# Mutations in an antibody Fv designed against a bacterial endonuclease

Target, a bacterial endonuclease (possibly one domain): MYFAYVLKNKNSGKYYHGHTDNLARRLFEHNEEKRHYAGVRGPWEIVYYEEFSTRSEAMEREKFFKGGSGREFLKNILNK

Starting Fv, numbered sequentially along its heavy (H:) and light (L:) chains: VH: EVQLVQSGAEVKKPGESLKISCKGSGYDSDTLNFGWVRQMPGKGLEWMGVIAPLLSQIRYSPSFQGQVTISADKSISTAYLQWSSLKASDTAMYYCARQRVRAIGIDANWYMDVWGKGTTVTVSS VL: QSVLTQPPSASGTPGQRVTISCSGSSSNIGRFAVYWYQQLPGTAPKLFIYRNNKRPSGVPDRFSGSKSGTSASLAISGLRSEDEADYYCAASENEFGHIVFGTGTKVTVL

Backbone model:
Amino acid sequence: MYFAYVLKNKNSGKYYHGHTDNLARRLFEHNEEKRHYAGVRGPWEIVYYEEFSTRSEAMEREKFFKGGSGREFLKNILNK
Amino acid sequence: EVQLVQSGAEVKKPGESLKISCKGSGYDSDTLNFGWVRQMPGKGLEWMGVIAPLLSQIRYSPSFQGQVTISADKSISTAYLQWSSLKASDTAMYYCARQRVRAIGIDANWYMDVWGKGTTVTVSS
Amino acid sequence: QSVLTQPPSASGTPGQRVTISCSGSSSNIGRFAVYWYQQLPGTAPKLFIYRNNKRPSGVPDRFSGSKSGTSASLAISGLRSEDEADYYCAASENEFGHIVFGTGTKVTVL
């Protein structure tokens, strides 16, 4: 099981797009590390995810989220 | 392996309240989404709504919006379906199912793969 | 809310091929993948076909699915008595989590 996911920074409102095989672990890692993700320190909250059978599928979806069409898709999903 | 265990059968009178439950096991409770499906006696399956506890998100079918309340308790991996005032027409089997989302092409596709055994609700005077 | 249209019944003798149609619209089947569920008498539905034409582990290969335009079809080849059940198609109605089910088809083995 693999996931393509979207985080929102609780302070800045910035989005982060990733993929993982374990959402809970990955969210913990994002919030425990002192280093920045997309130049921003935590805390982060998960706001969307999708499931896939393979890592490559999840990676392709992450790539989509980072592009222009994916950002429009996410804007629609997250404002609903 | 994911399993969904639903609460037992209910016999109620019109006007009474009711809350039925669906407990997930064998998974991380933070990622399980619970869909609810009604099946009236001798009838087909009707999607009622879904709760994504990790996202604090609930979506209702227009046919059920305002008619029932879907909720969850993440700490015990449990979703709930509740009525404030039952009607005879609420007599049905109620299933919960793991509802999942994945992309096919650019579109998010939703489907159910693991089902609970159902909770029979009978409302009669 | 939309509904997918299925014939109310279908029947065959053991060994025959039975097909079940599922008619939708551009907003559901025309846009999203189709899923099929088997419901044996007195039991919960079970996923039998996913993503139009794929079988989960444990589902016999005599079950097959297809989709064209706004319609889908489930085929049962080599019909067996244990196939007697209700069958439902399903698809997303939108990207927000809404699912629509078919009206259901009772398959009878004669």

All structures and binding effects were computed rather than measured, and could be mistaken.

## H:R59Q and H:R102H

In the starting design, the first incumbent, H:R59 lay against target K80 and hydrogen-bonded to its backbone, while H:R102 formed a salt bridge with target E57 (target residues carry no prefix). Swapped into the incumbent, H:R59Q and H:R102H were predicted to impair binding severely. H:Q59 made no stable contact and H:H102 only grazed E51. Histidine, shorter and mostly uncharged, was probably a poor partner for E57.

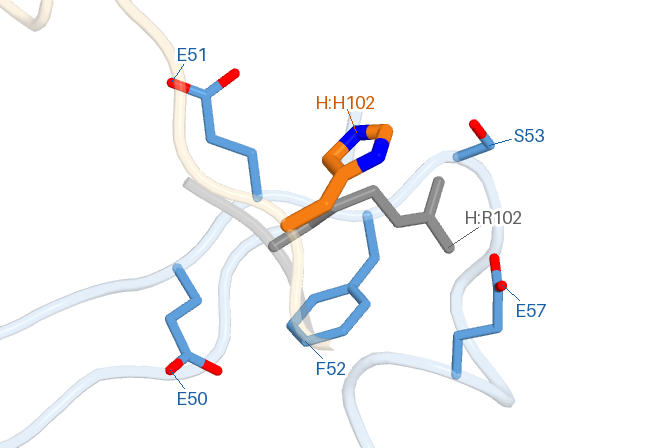
H:R102H near E51 and E57, with the old side chain gray, the new one orange and target residues blue. Only one of the repeated predictions is pictured each time, with dashes for its possible hydrogen bonds; the discussion ignores those that don't recur across predictions.

## H:L54R, H:I106V and L:F96W

H:L54 touched L23 and I46, H:I106 met F64 and bonded to R61 through its backbone, and L:F96 rested on N76, I77 and K80. This candidate showed a large loss in predicted affinity. It had no reliable pose, though a charge beside nonpolar L23 and I46 was one plausible liability.

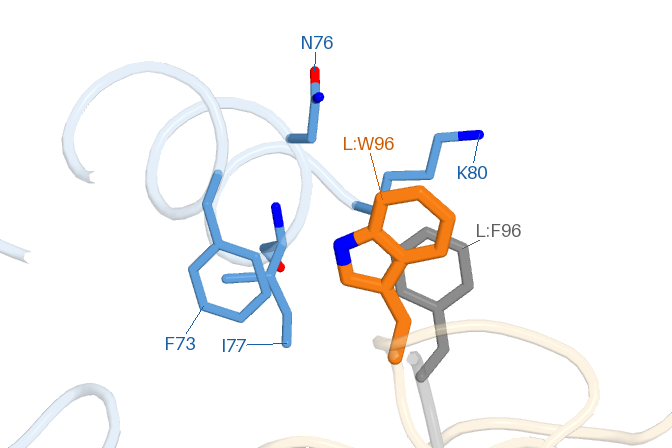
L:F96W with F73, N76, I77 and K80.

## H:V101K, H:D107E and H:A108Y

H:V101 touched E50 and paired backbones with E51, H:D107 brushed R61, and H:A108 contacted F73. The three mutations led to a steep predicted loss of affinity. H:K101 kept E50 but bonded to the Y49 backbone instead of E51, H:E107 made no lasting contact, and H:Y108 stayed on F73. The backbone bond to R61 passed from H:I106 to H:G105, suggesting that the larger residues had displaced CDR-H3.

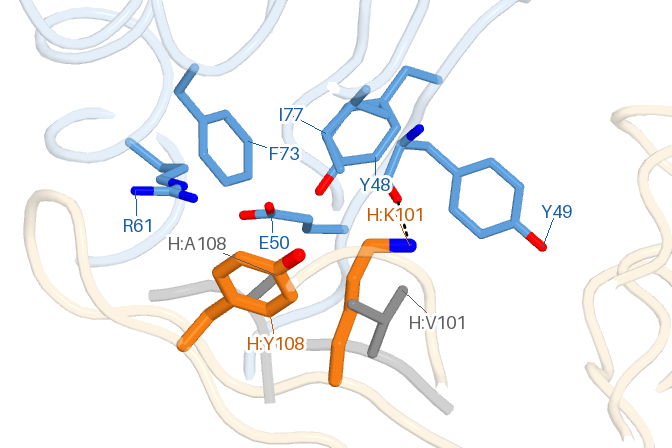
H:V101K and H:A108Y with Y49, E50, R61 and F73.

## H:R59W, H:R100L and H:A108S

H:R59 held K80, H:R100 formed a salt bridge with E51, and H:A108 touched F73. With these mutations, recognition of the target was expected to deteriorate sharply. No dependable complex emerged. Leucine could not pair with the E51 charge, which may have contributed.

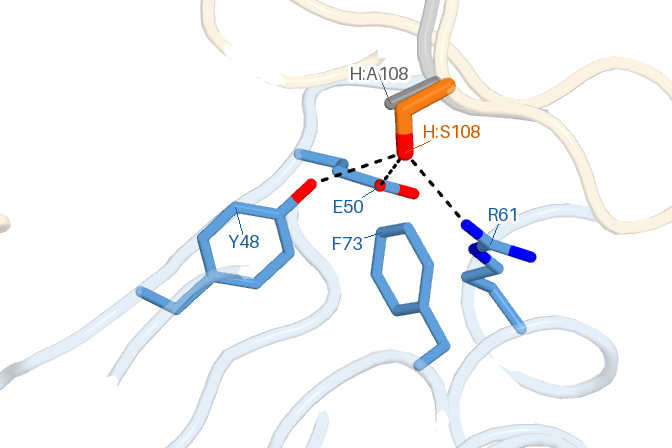
H:A108S with R61 and F73.

## H:V101F, H:I106G and H:A108G

These CDR-H3 residues had contacted E50 and E51, R61 and F64, and F73, respectively. Affinity was predicted to decrease greatly, and the binding mode was uncertain. The two glycines may have loosened the loop while removing its packing against F64 and F73.

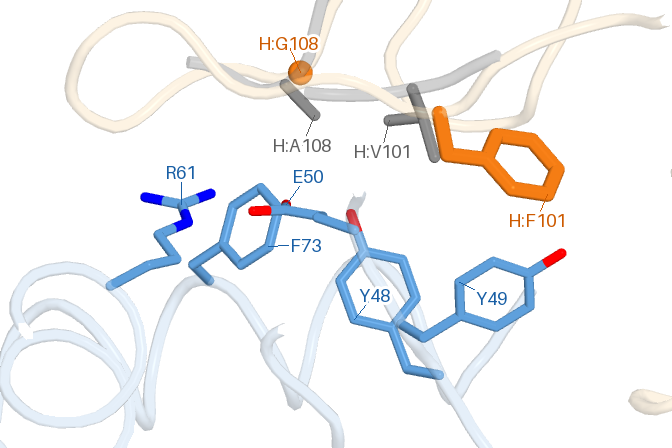
H:V101F and H:A108G with Y48, E50 and F73.

## H:R100W and H:A103N

H:R100 paired with E51, and H:A103 sat against F52 and R61. Given both mutations, the candidate was expected to fall far short of the incumbent in binding. It could not be placed confidently. Losing the salt bridge or crowding the alanine site could each have been responsible.

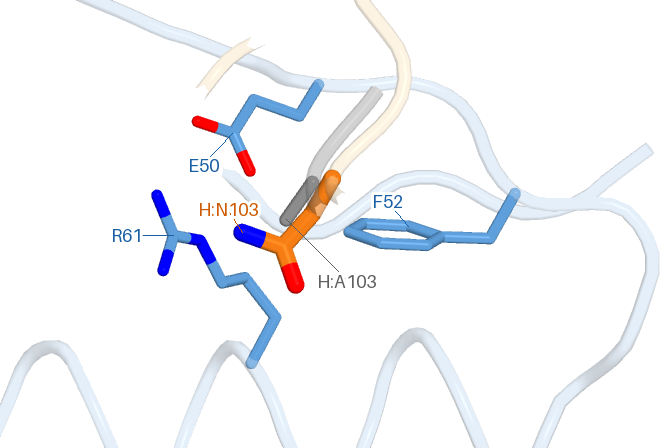
H:A103N with E50, F52 and R61.

## H:T31K and H:N33G

In CDR-H1, H:T31 touched L23 and bonded to Y49 through its backbone, and H:N33 also hydrogen-bonded to Y49. Introduced into the incumbent, the pair was predicted to weaken binding markedly. No convincing pose resulted; glycine lacked the amide for Y49, and lysine perhaps suited L23 poorly.

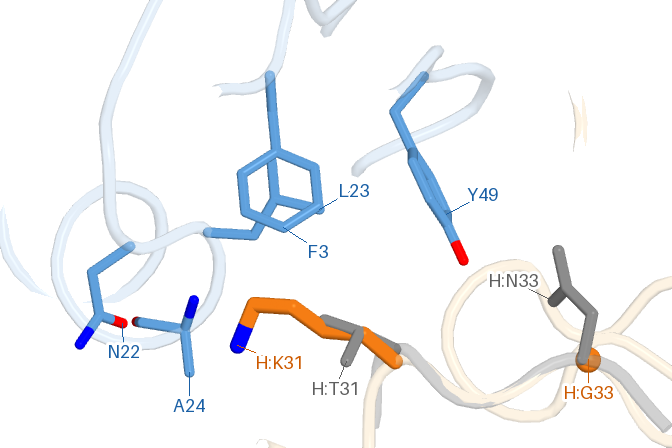
H:T31K and H:N33G with F3, L23 and Y49.

## H:A108F and L:F96T

H:A108 contacted F73, and L:F96 covered N76, I77 and K80. Assessed against the target, the candidate suffered a large computed loss in affinity. With the pose undetermined, contacts offered no explanation.

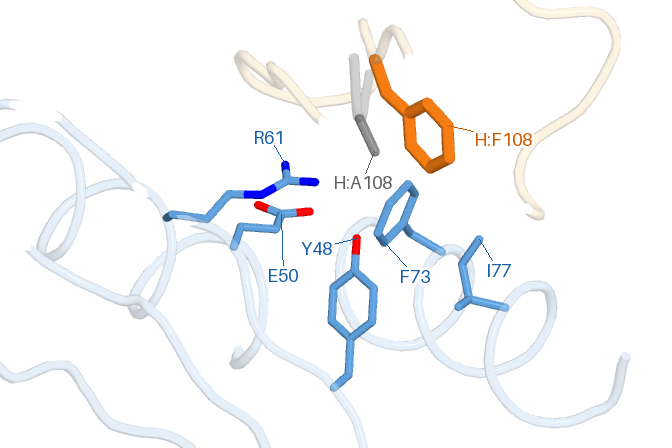
H:A108F with R61, F73 and I77.

## H:T31V, H:V101L and H:R102M

H:T31 contacted L23 and Y49, H:V101 contacted E50 and E51, and H:R102 paired with E57. The predicted result was a loss of affinity. H:V31 and H:L101 kept the old contacts and added F3 and Y48, respectively, but H:M102 merely skimmed E51. The extra packing apparently did not repay the missing salt bridge.

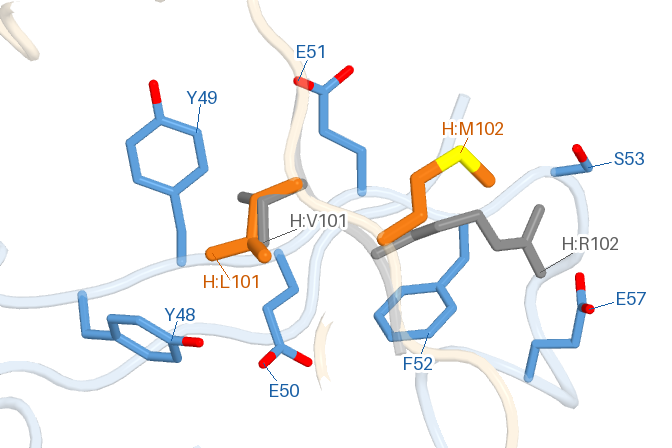
H:V101L and H:R102M with Y48, E50, E51 and E57.

## H:V101I and H:R102K

H:V101 lay along E50 and E51, next to the bridge from H:R102 to E57. With both replaced, recognition was expected to deteriorate. H:I101 preserved the valine's contacts, whereas H:K102 bonded to S53 instead of E57; H:R59 and H:A108 also left the target. Positive charge alone seemed insufficient without arginine's reach and geometry.

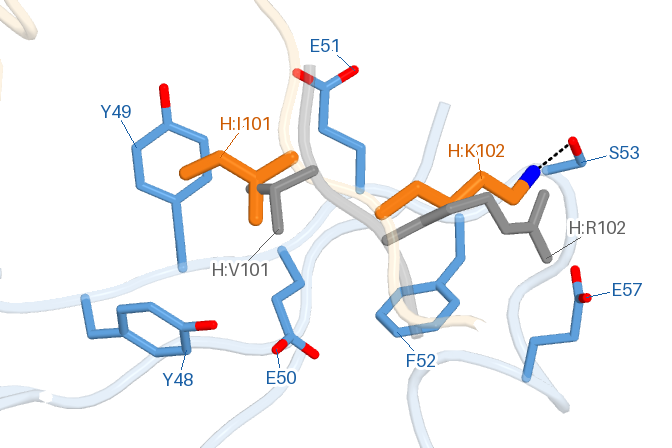
H:V101I and H:R102K with E50, E51, S53 and E57.

## H:D28L and H:R59A

H:D28, in CDR-H1, had no stable target contact, while H:R59 held K80. Affinity was predicted to increase, and this candidate became the incumbent, carrying both mutations forward. H:L28 nestled against M1, F3 and N22, and H:A59 released K80. Leucine probably exploited a largely nonpolar patch unsuited to aspartate, although neither mutation was tested alone. The K80 contact appeared dispensable.

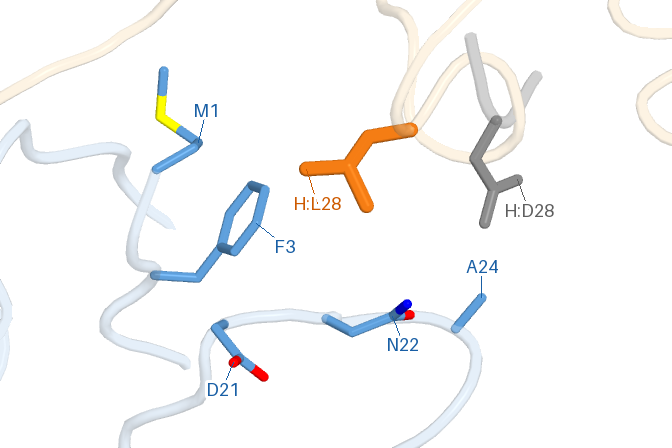
H:D28L with M1, F3 and N22.

## H:D30M, H:R100V and H:A103I

H:D30 grazed A24, H:R100 paired with E51, and H:A103 touched F52 and R61. The candidate was expected to bind far less well than the incumbent, and it lacked a trustworthy pose. Again, removing the E51 salt bridge coincided with enlarging H:A103, so their effects could not be separated.

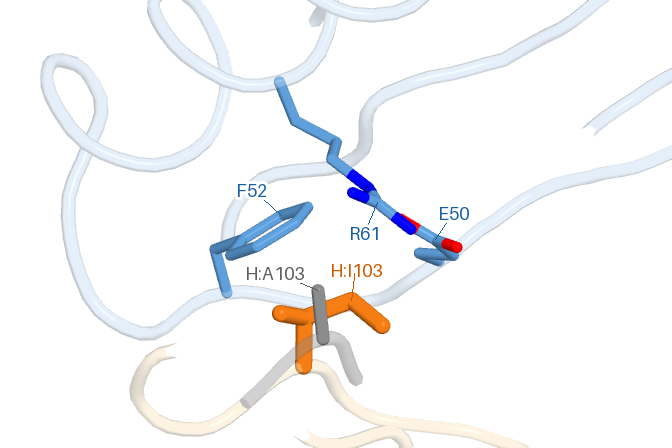
H:A103I with E50, F52 and R61.

## H:T31F and H:L55V

H:T31 contacted L23 and Y49, and H:L55, in CDR-H2, lay along the strand from I46 to Y49. Placed in the incumbent, these mutations were predicted to impair binding strongly. The complex was poorly defined. Valine may have been too short for the strand, or phenylalanine too bulky beside Y49.

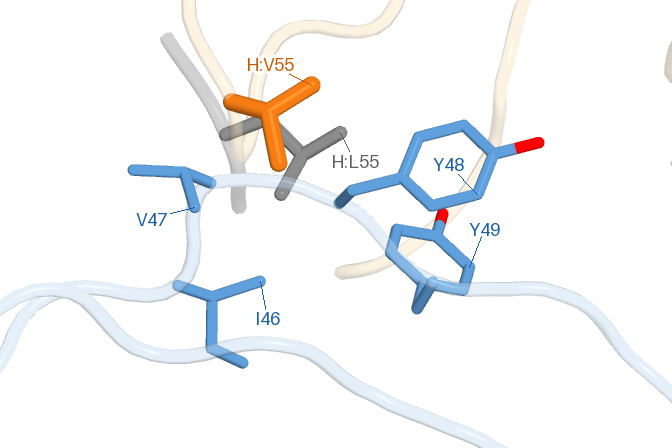
H:L55V with I46, V47, Y48 and Y49.

## H:D30L, H:L55R and L:F96Y

H:D30 brushed A24, H:L55 covered I46 to Y49, and L:F96 rested on N76, I77 and K80. The candidate showed a gain in predicted affinity and became the incumbent, with all three mutations retained.

The pose shifted. H:R55 stretched across V47, Y48, I77 and L78 and hydrogen-bonded to the I77 backbone. L:Y96 packed against F73, N76 and I77 and bonded to N76, while H:L30 made no stable contact. H:T31 exchanged its backbone bond to Y49 for a new hydrogen bond and packing there, and H:L54 gained V47, but H:N33 lost Y49 and H:L28 lost M1. Arginine and tyrosine probably suited this surface by combining nonpolar packing with a polar tip, though the credit was shared.

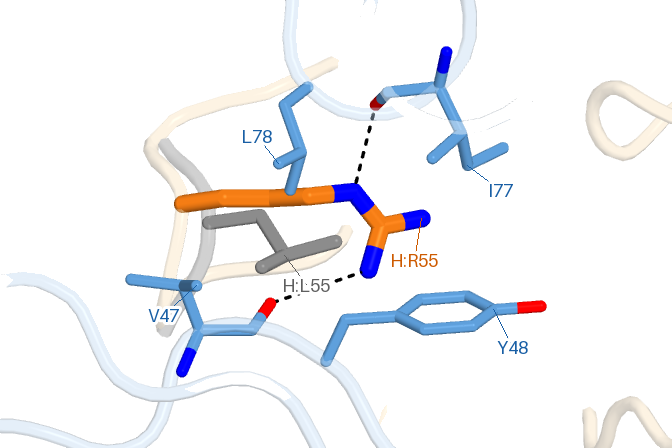
H:L55R with V47, Y48, I77 and L78, the old binder superimposed on the new pose.

## H:L54F and L:Y96L

H:L54 sat on I46 and V47, and L:Y96 engaged F73, N76 and I77. Together, the mutations gave a large predicted loss of affinity. H:F54 hardly reached I46, L:L96 kept only I77, and H:R55 lost I77. New CDR-H3 contacts with E50, E51 and S53 apparently could not compensate.

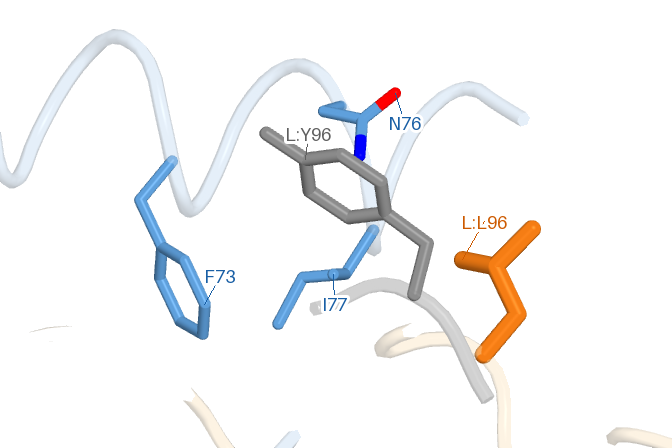
L:Y96L with F73, N76 and I77.

## H:L28Y and H:S56Y

H:L28 touched F3, and H:S56 had no persistent contact. With tyrosine at both positions, recognition was expected to deteriorate greatly. No credible pose was obtained, leaving crowding by either ring as conjecture.

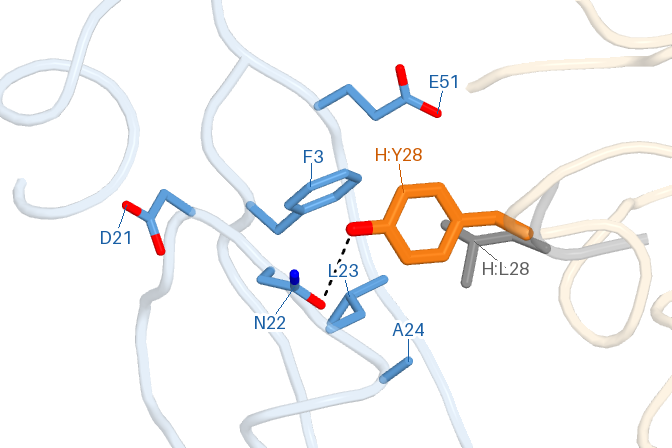
H:L28Y with F3, N22 and L23.

## H:T31I, L:A33G and L:Y96F

H:T31 packed against and bonded to Y49, L:A33 had no stable contact, and L:Y96 touched F73, N76 and I77, bonding to N76. Affinity was predicted to decrease substantially. H:I31 lay on L23 and Y49, L:G33 stayed unengaged, and L:F96 kept N76 and I77 but not F73. Two hydroxyls and their hydrogen bonds had disappeared, a likely cause of the decline.

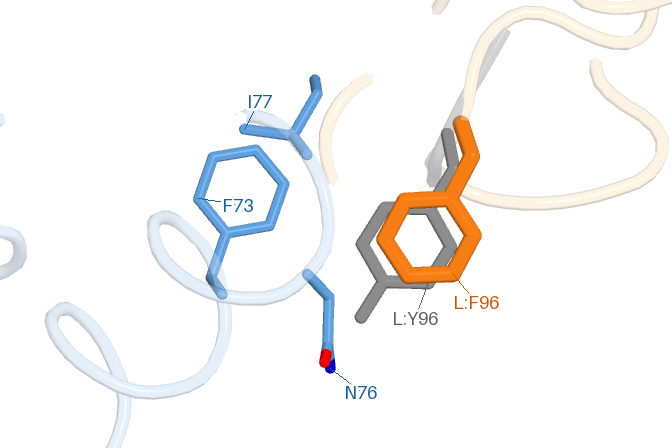
L:Y96F with F73, N76 and I77.

## H:L54F and L:E95D

H:L54 contacted I46 and V47, and L:E95 touched F73. Given these mutations, the candidate was expected to bind much more weakly than the incumbent. L:D95 retained F73, but H:F54 kept only I46, H:R55 lost I77, and H:I106 lost its bond to R61. Both H:L54F candidates had detached H:R55 from I77, suggesting that the ring disturbed its neighbor.

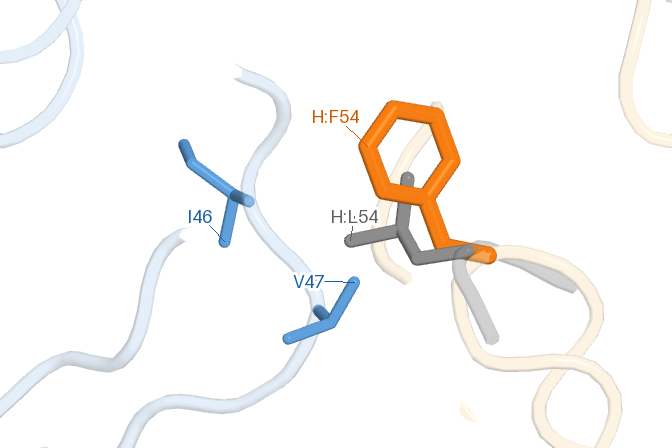
H:L54F with I46 and V47.

## Final design and what the predictions favored

The best design carried H:D28L, H:D30L, H:L55R, H:R59A and L:F96Y. It had a confidently modelled interface and was predicted to bind far better than the start.

Final sequence: VH: EVQLVQSGAEVKKPGESLKISCKGSGYLSLTLNFGWVRQMPGKGLEWMGVIAPLRSQIAYSPSFQGQVTISADKSISTAYLQWSSLKASDTAMYYCARQRVRAIGIDANWYMDVWGKGTTVTVSS VL: QSVLTQPPSASGTPGQRVTISCSGSSSNIGRFAVYWYQQLPGTAPKLFIYRNNKRPSGVPDRFSGSKSGTSASLAISGLRSEDEADYYCAASENEYGHIVFGTGTKVTVL

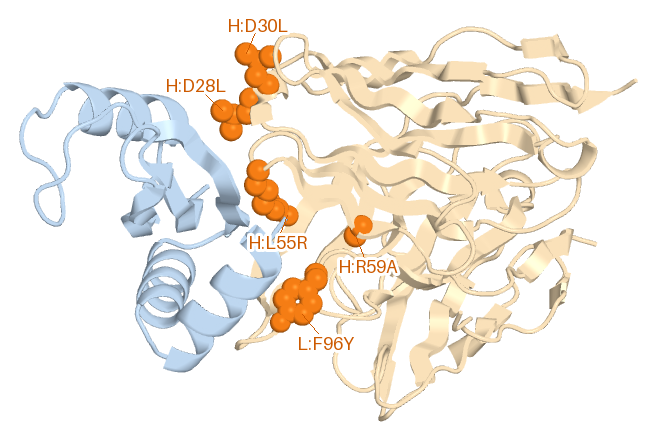
The final complex, with the target pale blue, the binder pale orange and side chains differing from the start as orange spheres.

Because mutations were always combined, preferences at single positions remained inferences. The predictions favored arginines at H:100 and H:102, paired with E51 and E57; every candidate replacing either fared worse. They also favored keeping the compact nonpolar residues of CDR-H3: H:V101 on Y48, H:A103 beside E50 and R61, H:I106 on R61 and F64, and H:A108 on F73.

Leucine suited H:28, against F3, and H:54, against I46 and V47. Residues able both to pack and to hydrogen-bond were preferred at H:31 (threonine, for Y49), H:55 (arginine, spanning V47, Y48, I77 and L78) and L:96 (tyrosine, for F73, N76 and I77). H:Q57, H:W110 and L:E95 completed the contacts around F73, I77 and N79, whereas H:30 and H:59 needed no direct contact.

The predictions argued against breaking either salt bridge, putting glycines or bulky rings into CDR-H3, placing phenylalanine at H:54, or removing the hydroxyls of H:T31 and L:Y96.